Scientist: The target is shikimate kinase from a Bacillota bacterium.

Target sequence: MIANLTLIGFMGTGKTSVGRVCAEQAGWSFIDCDAELERRLNRIIKDIFREHGEGYFRSAEAETLDQILKNSHQVISTGGGIVTYEPSRRMLLESKGKGNKIIWLKAAPEVIYERTACSQDRPLLNVADPLAEIRRLLMQRHMFYEQLADACIDTTALSIEQTADAVLRLIE

Starting minibinder sequence: MREELEKDLDEALRLIKRDKEKAFEKLEEIAKKYKKPGFAKALAFLFIRGFDSYDGAAAYYEAIEQYEKE

Predicted complex (target, then binder):
Amino acid sequence: MIANLTLIGFMGTGKTSVGRVCAEQAGWSFIDCDAELERRLNRIIKDIFREHGEGYFRSAEAETLDQILKNSHQVISTGGGIVTYEPSRRMLLESKGKGNKIIWLKAAPEVIYERTACSQDRPLLNVADPLAEIRRLLMQRHMFYEQLADACIDTTALSIEQTADAVLRLIE
Amino acid sequence: MREELEKDLDEALRLIKRDKEKAFEKLEEIAKKYKKPGFAKALAFLFIRGFDSYDGAAAYYEAIEQYEKE
């Protein structure tokens, strides 16, 4: 019996949009971990970062995840970096024994770039080598997504609706 | 000037999640307005990372730090 569906993955893979569609079709609640964290702390993440830094943010993120996982019938969209913090990883792993299905949404770095930066020539972006930055961040996180996931869906060639259908078929 | 920069960057970050084309136009406007060497790179990283709430916040403050350093 599946109690919760959790989407993990890097930015630009569609976790929030796909998660909303999945929740709507399943008749479940949609939970955005970032939004729930901001609601609980009555602060936006940018201000949390400024006032308290990364360590505090990751601890607050883990606490928020812990509270979310006490409930059921939820589609949970996670922040892309939640997997980098060991207590959050441990909670996610343990939650699998309590009916949490973890689906990794991924896409090729080039597709993530196209989705996040648009496809047009943009001189400002040429000075930063944005594809290299995406690859760097993905390399830091890839092993954690792989370790945590029950299944993976490559969204590279899929629409939001096609991805949601694939996710829902995996949890039936 | 920092307060003005923060208002401009806040608008850009808000647009990133809603309309990437307008966000990029705003960032180009910011690059022209403030005209700092090395600042263009920080703005490009903000554009790329701004879709994620935490990564975007980190890039935001890296841009401010780069601006103030120059």

Colleague: All the structures and outcomes here are computed by structure prediction, and none is measured in an assay.

Scientist: What does Tyr54Leu do in the binder's fourth helix?

Colleague: The starting design has no reliable placement on the target, so Tyr54 has no contacts to assign. Predicted binding is essentially unchanged, and the pose stays uncertain. The starting design remains the reference.

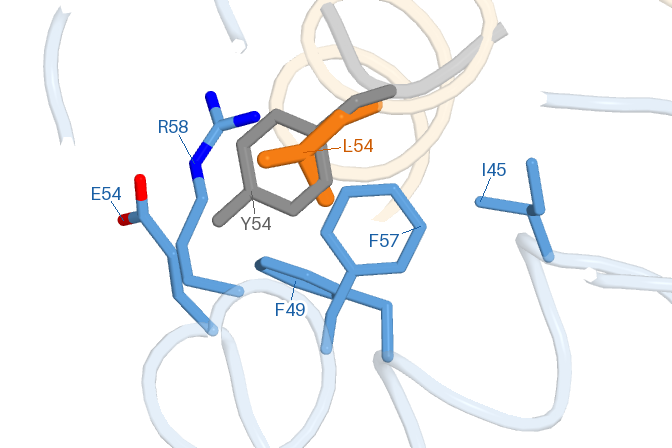
Binder Tyr54Leu near target Phe49, Glu54 and Phe57, with the old side chain gray, the new one orange and target residues blue. Throughout, dashed lines are the polar contacts of just the one model drawn; the text follows the consensus of the predictions, so the two can differ.

Scientist: And Tyr61His, further along that helix?

Colleague: Tyr61 has no dependable contacts either. The mutation makes no appreciable predicted difference, and the smaller ring leaves the placement unresolved. It is dropped.

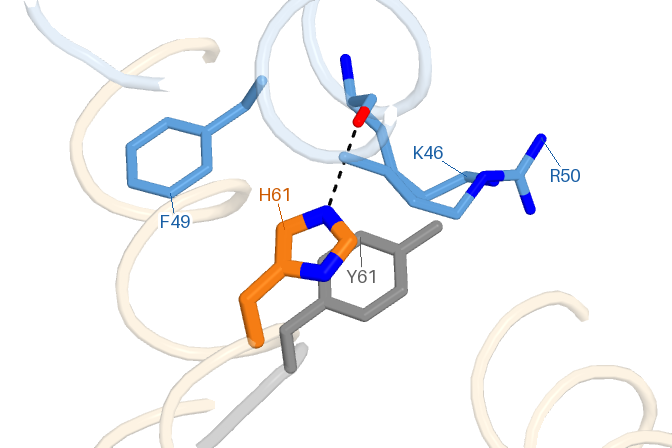
Binder Tyr61His with target Lys46, Phe49 and Arg50.

Scientist: What about Lys20Leu in the second helix together with Ala57Arg in the fourth?

Colleague: Neither original residue has a known partner. The pair is predicted to impair binding and is discarded. Without a trustworthy pose, I can't say why or which mutation is responsible.

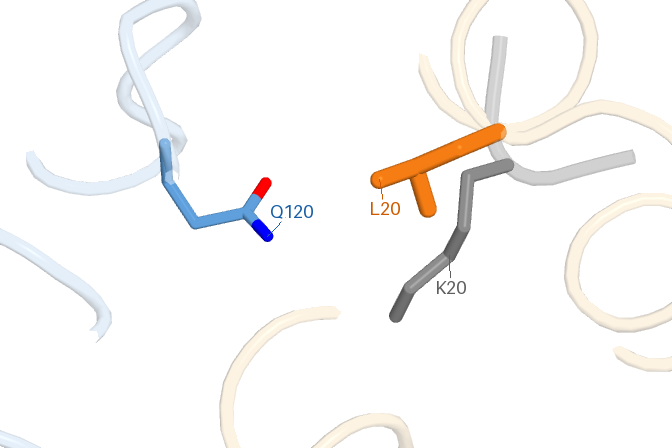
Binder Lys20Leu near target Gln120, with the old binder laid onto the new pose.

Scientist: Suppose the third helix takes Ala40Leu and Ile48Phe.

Colleague: Again there are no contacts to start from, and the prediction stays about level. The added hydrophobic bulk yields no settled pose, so the reference stands.

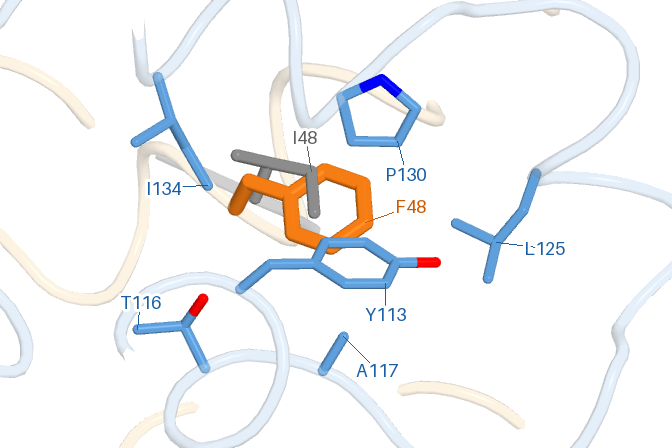
Binder Ile48Phe with target Tyr113, Thr116, Ala117, Pro130 and Ile134.

Scientist: How does Phe24Ile fare in the second helix?

Colleague: Phe24 has no assignable partners. Replacing it is predicted to stabilize the complex, and this design becomes the reference. A credible pose emerges, with Ile24 against target Cys118, Arg122, Leu124 and Leu125. A compact hydrophobic side chain may fit there better than a ring, though it could also help the binder's own helices pack.

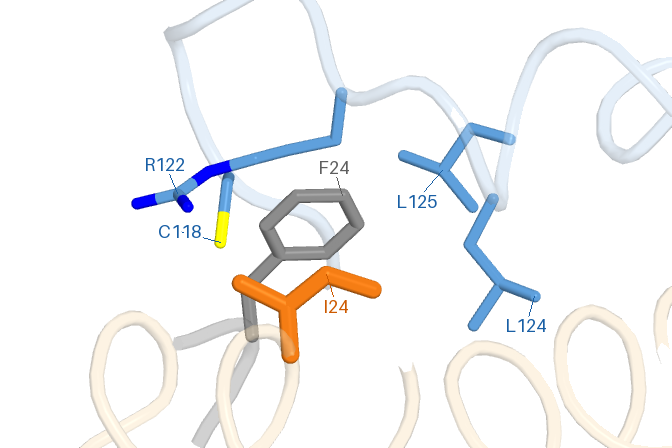
Binder Phe24Ile with target Cys118, Arg122, Leu124 and Leu125.

Scientist: In that pose, binder Phe51 in the third helix rests on target Met11 and Thr116. What happens with Phe51His?

Colleague: It brings a predicted gain and is carried forward. His51 keeps both contacts and adds a hydrogen bond to the backbone of target Thr116. The likely advantage is a ring that can both pack and satisfy a polar group.

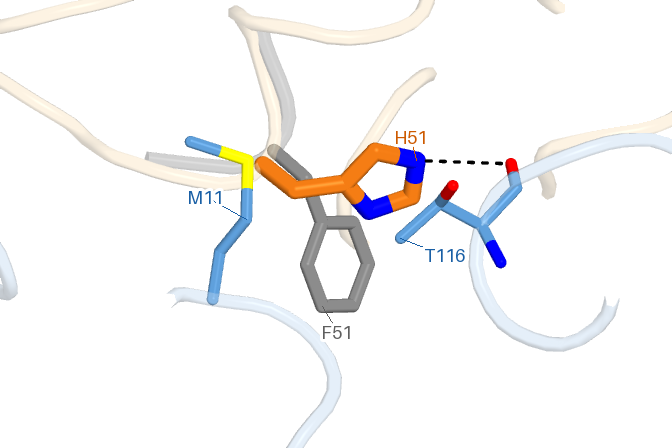
Binder Phe51His with target Met11 and Thr116.

Scientist: Take Lys20Thr with Phe47Ile. Binder Lys20 hydrogen bonds to the backbone of target Arg115 and Ala117 and leans on Ala117, while binder Phe47 touches Ala117, Cys118 and Leu125.

Colleague: This design is predicted to bind more tightly, so both mutations join the reference. Thr20 gives up the hydrogen bonds and sits on target Cys118, and Ile47 meets Ala117, Leu124 and Leu125. Binder Ile24 shifts to target Ala117, leaving Cys118 and both leucines. Smaller side chains may let this patch fit more snugly, but neither mutation can be credited alone.

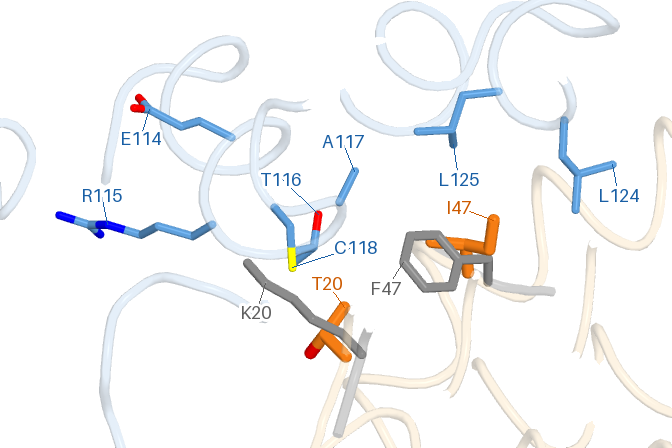
Binder Phe47Ile and Lys20Thr with target Arg115, Ala117, Cys118, Leu124 and Leu125.

Scientist: Binder Arg49, in the third helix, contacts target Leu137 and forms a salt bridge with Glu133, but lies near the positive Arg136. What does Arg49Gln do?

Colleague: It is predicted to destabilize the complex and isn't kept. Gln49 touches only target Leu137. Losing the attraction to Glu133 apparently outweighs any relief from the like charge.

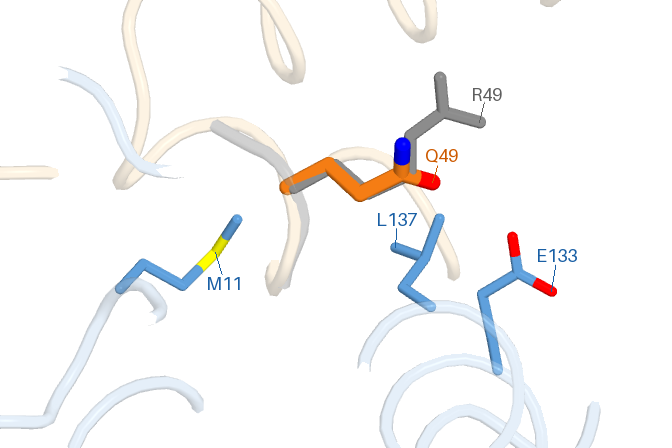
Binder Arg49Gln with target Met11, Glu133 and Leu137.

Scientist: What about Arg49Lys with Asp52His? Binder Arg49 has those same partners. Asp52, in the loop after it, touches target Met11 and hydrogen bonds to the backbone of Gly80, close to the negative Asp34.

Colleague: The predicted loss is large, and the reference stays. The binder no longer has a reliable placement, so there are no new contacts to read. Histidine might disrupt the loop's hydrogen bond, but this pair alone can't separate the two mutations.

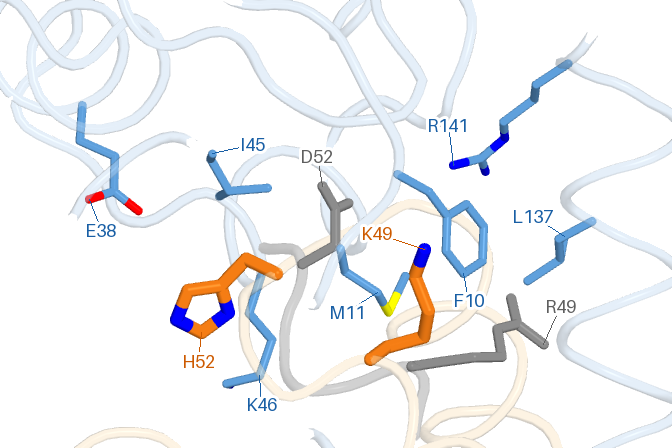
Binder Asp52His and Arg49Lys near target Met11, Glu38 and Leu137, with the variant laid onto the earlier design's pose.

Scientist: In the fourth helix, binder Asp55 lies against target Met11 and pairs with Arg141. How about Asp55Glu?

Colleague: That design is predicted to bind more weakly and is set aside. Glu55 retains both interactions, although binder Arg49 loses touch with target Leu137. The extra methylene may nudge the local fit, but the contacts offer no clear explanation.

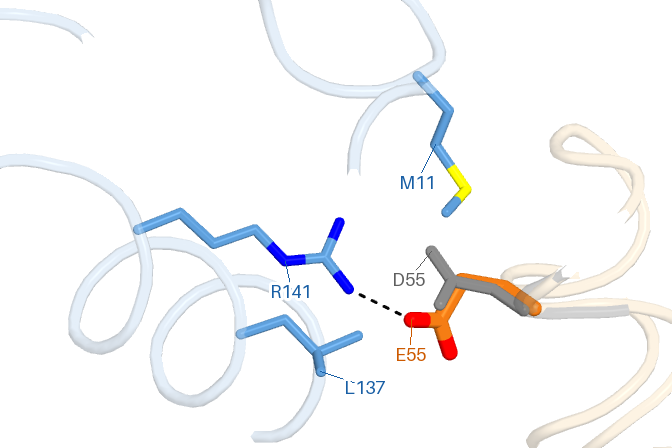
Binder Asp55Glu with target Met11, Leu137 and Arg141.

Scientist: And His51Asn, where the binder's histidine has its contacts with target Met11 and Thr116 and its backbone hydrogen bond?

Colleague: It is predicted to impair binding severely, so His51 stays. Asn51 only grazes those two residues, and the hydrogen bond is gone. Polarity alone seems insufficient: phenylalanine supplies packing, histidine supplies packing and the bond, and the shorter asparagine manages neither well.

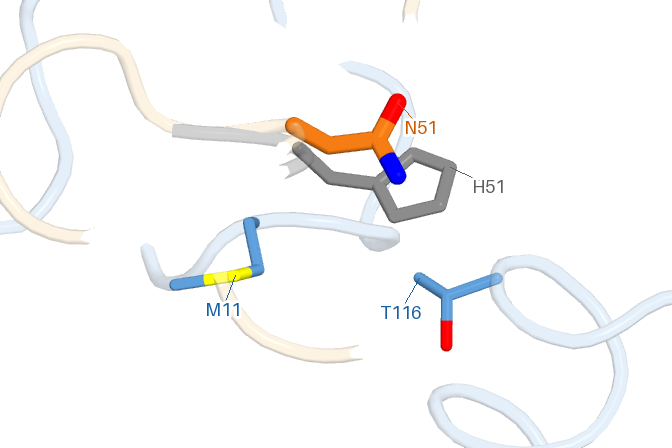
Binder His51Asn with target Met11 and Thr116.

Scientist: What does Asp52Ser do by itself, given that the binder's aspartate touches target Met11, bonds to Gly80 and sits near Asp34?

Colleague: The result is a predicted loss, and Asp52 is retained. Ser52 still meets target Met11 but lacks the Gly80 hydrogen bond. That bond is probably worth more than escaping the repulsion from Asp34.

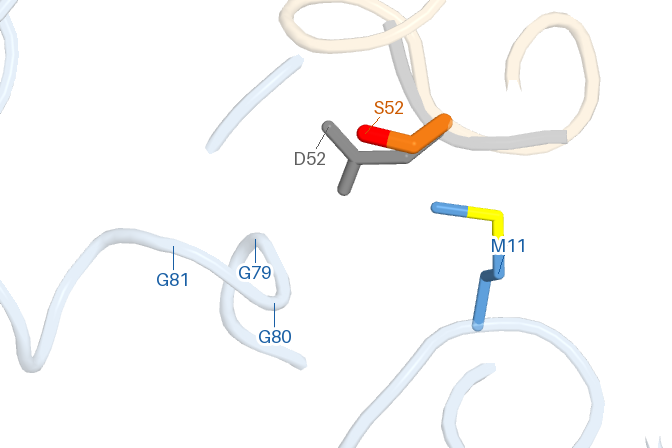
Binder Asp52Ser with target Met11, Gly79, Gly80 and Gly81.

Scientist: And Arg49Lys alone, replacing the arginine that engages target Glu133 and Leu137 near Arg136?

Colleague: Predicted binding holds about steady, and the reference keeps Arg49. Lys49 loses target Leu137 but preserves the Glu133 salt bridge, still near Arg136. Set beside glutamine, this suggests that positive charge is what counts. It also points to Asp52His as the main cause of the earlier pair's predicted loss.

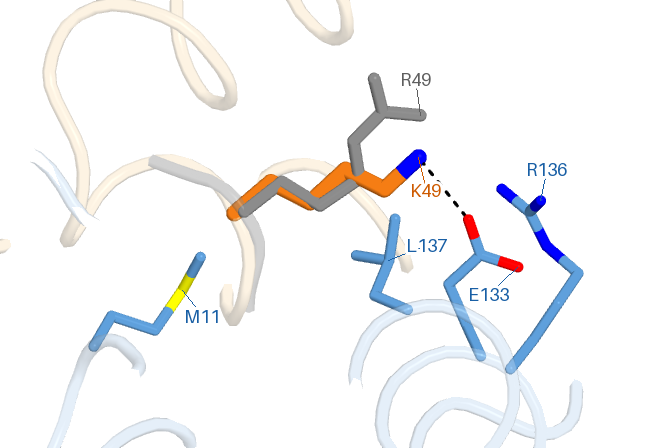
Binder Arg49Lys with target Glu133, Arg136 and Leu137.

Scientist: Binder Tyr61 now lies across target Lys46, Phe49 and Arg50. What does Tyr61His do in this setting?

Colleague: Here it is predicted to destabilize the complex, and it is dropped. His61 reaches only target Phe49, while binder Ala57 picks up target Ile45. The smaller, largely neutral ring seems to lose the two basic residues with little in return. Its earlier lack of effect may reflect the absence of a settled interface.

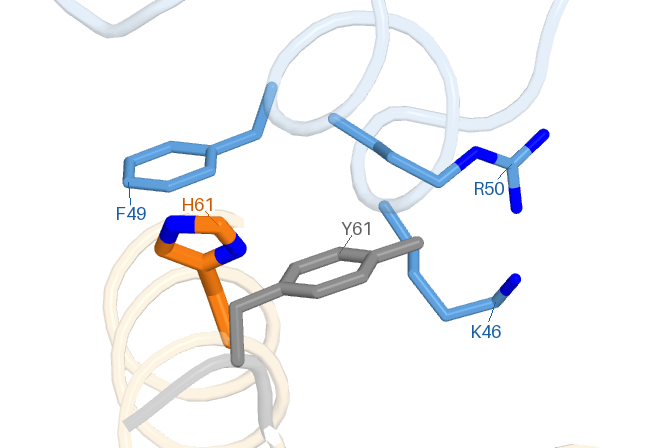
Binder Tyr61His with target Lys46, Phe49 and Arg50.

Scientist: In the second helix, binder Glu28 contacts target Leu124 and makes a salt bridge with Arg122. What comes of Glu28Tyr?

Colleague: A large predicted loss, so Glu28 remains. Tyr28 still touches target Arg122, but both the salt bridge and the Leu124 contact disappear. Elsewhere, binder Arg49 moves away from target Arg136 and Leu137, while binder Ser53 and Ala57 reach target Asp34 and Ile45, respectively. A bulky neutral ring probably can't replace the charge pair and may shift the whole binder.

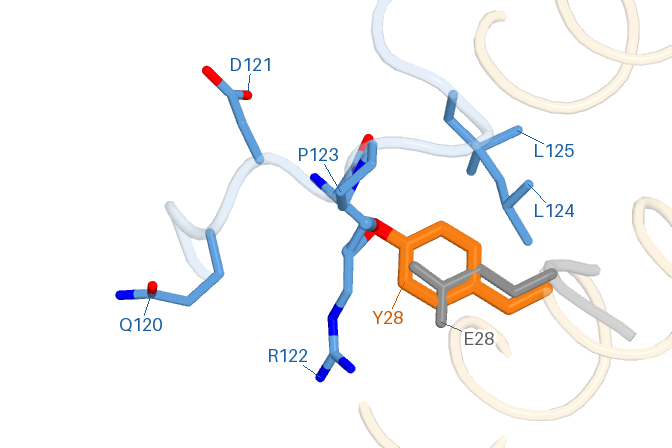
Binder Glu28Tyr with target Arg122, Pro123 and Leu124.

Scientist: Consider Phe45Ile with Tyr61Glu. Binder Phe45, in the third helix, touches target Ala128 and Glu133, and Tyr61 covers target Lys46, Phe49 and Arg50.

Colleague: Together they are predicted to improve binding, giving a new reference. Binder Ile45 keeps only Glu133. Glu61 contacts target Phe49 and Arg50 and forms a salt bridge with the latter. Binder Glu6 also pairs with Arg50, though binder Arg2 brings a like charge nearby, and binder Ile48 gains target Ala117. Charge complementarity plausibly offers what His61 couldn't, but the contribution of each mutation is unknown.

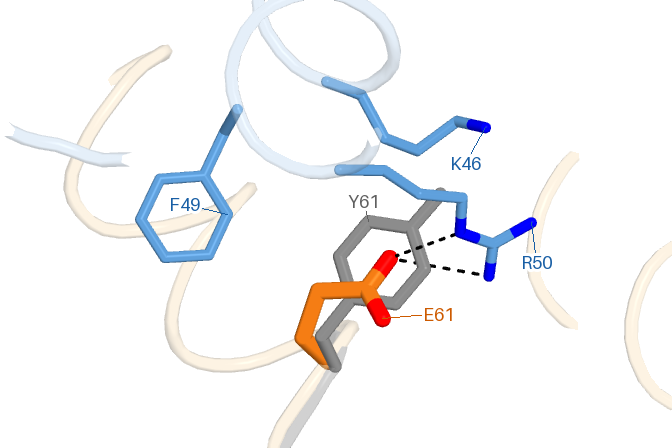
Binder Tyr61Glu with target Lys46, Phe49 and Arg50.

Scientist: What about Asp52Gly with Ala57Gln? Binder Asp52 still touches target Met11 and bonds to Gly80 near Asp34, and Ala57 nestles against target Ile45, Lys46 and Phe49.

Colleague: The design is predicted to bind much more weakly, and neither mutation is kept. Its pose becomes uncertain. Glycine removes the aspartate's hydrogen-bonding side chain and may loosen the loop, while glutamine may crowd the alanine's site. Either or both could be responsible.

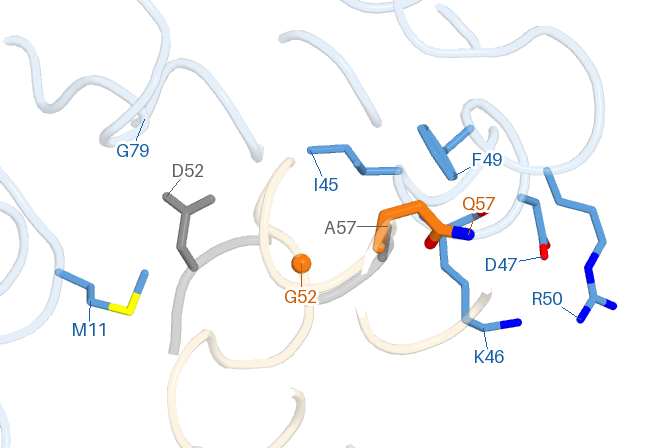
Binder Asp52Gly and Ala57Gln near target Met11, Ile45, Lys46 and Phe49, with the variant laid onto the earlier design's pose.

Scientist: Binder Lys41, in the third helix, rests on target Val127 and Ala128. How does Lys41Phe fare?

Colleague: It is predicted to destabilize the complex substantially, so Lys41 stays. Phe41 touches the same two residues, which leaves the loss unexplained by contacts. Hydrophobic neighbors evidently don't guarantee a gain from a more hydrophobic side chain.

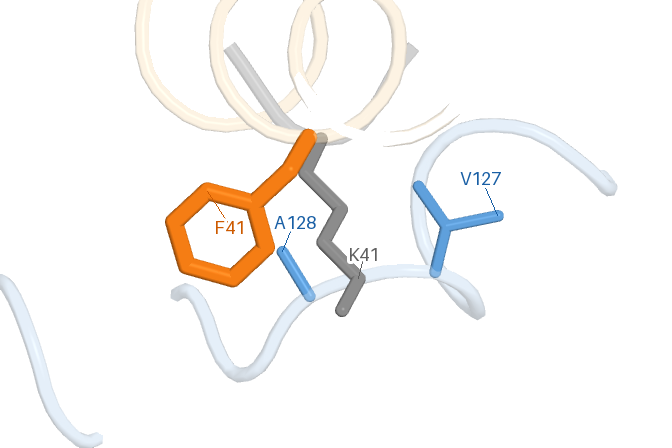
Binder Lys41Phe with target Val127 and Ala128.

Scientist: Which design is best overall?

Colleague: The one carrying Lys20Thr, Phe24Ile, Phe45Ile, Phe47Ile, Phe51His and Tyr61Glu. It is predicted to bind far more tightly than the start, with a confidently modelled interface.

Final sequence: MREELEKDLDEALRLIKRDTEKAIEKLEEIAKKYKKPGFAKALAILIIRGHDSYDGAAAYEEAIEQYEKE

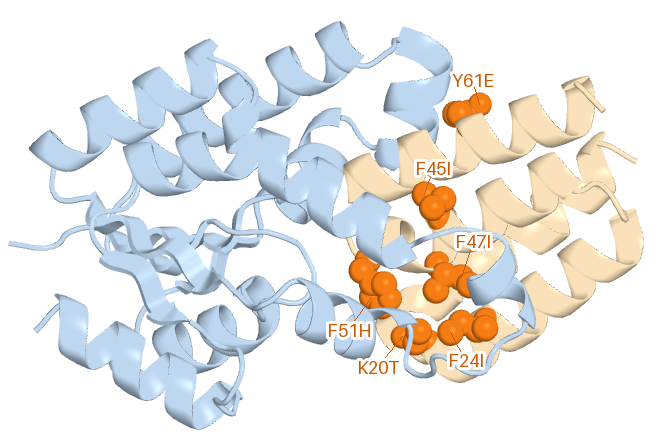
The final complex, with the target pale blue, the binder pale orange and side chains that differ from the start as orange spheres.

Scientist: So what does this target want from a binder?

Colleague: The predictions favor compact side chains against the target's stretch from Ala117 to Leu125, supplied by binder Thr20, Ile24 and Ile47, with Ile48 packing alongside. Near target Met11, they favor two hydrogen bonds to the target's backbone, from binder His51 to Thr116 and from binder Asp52 to Gly80. Binder Tyr54, Ala57 and Ala58 cover target Phe49, though no mutation isolates their value in this pose.

They also favor matched charges: binder Glu28 for target Arg122, binder Asp55 for target Arg141, arginine or lysine at binder position 49 for target Glu133, and probably binder Glu61 for target Arg50. They argue against neutralizing binder position 49, shortening His51, replacing Asp52, lengthening Asp55, or putting aromatic rings at binder positions 28 and 41. At binder positions 49 and 52, keeping the salt bridge or hydrogen bond is predicted to matter more than removing a nearby like charge.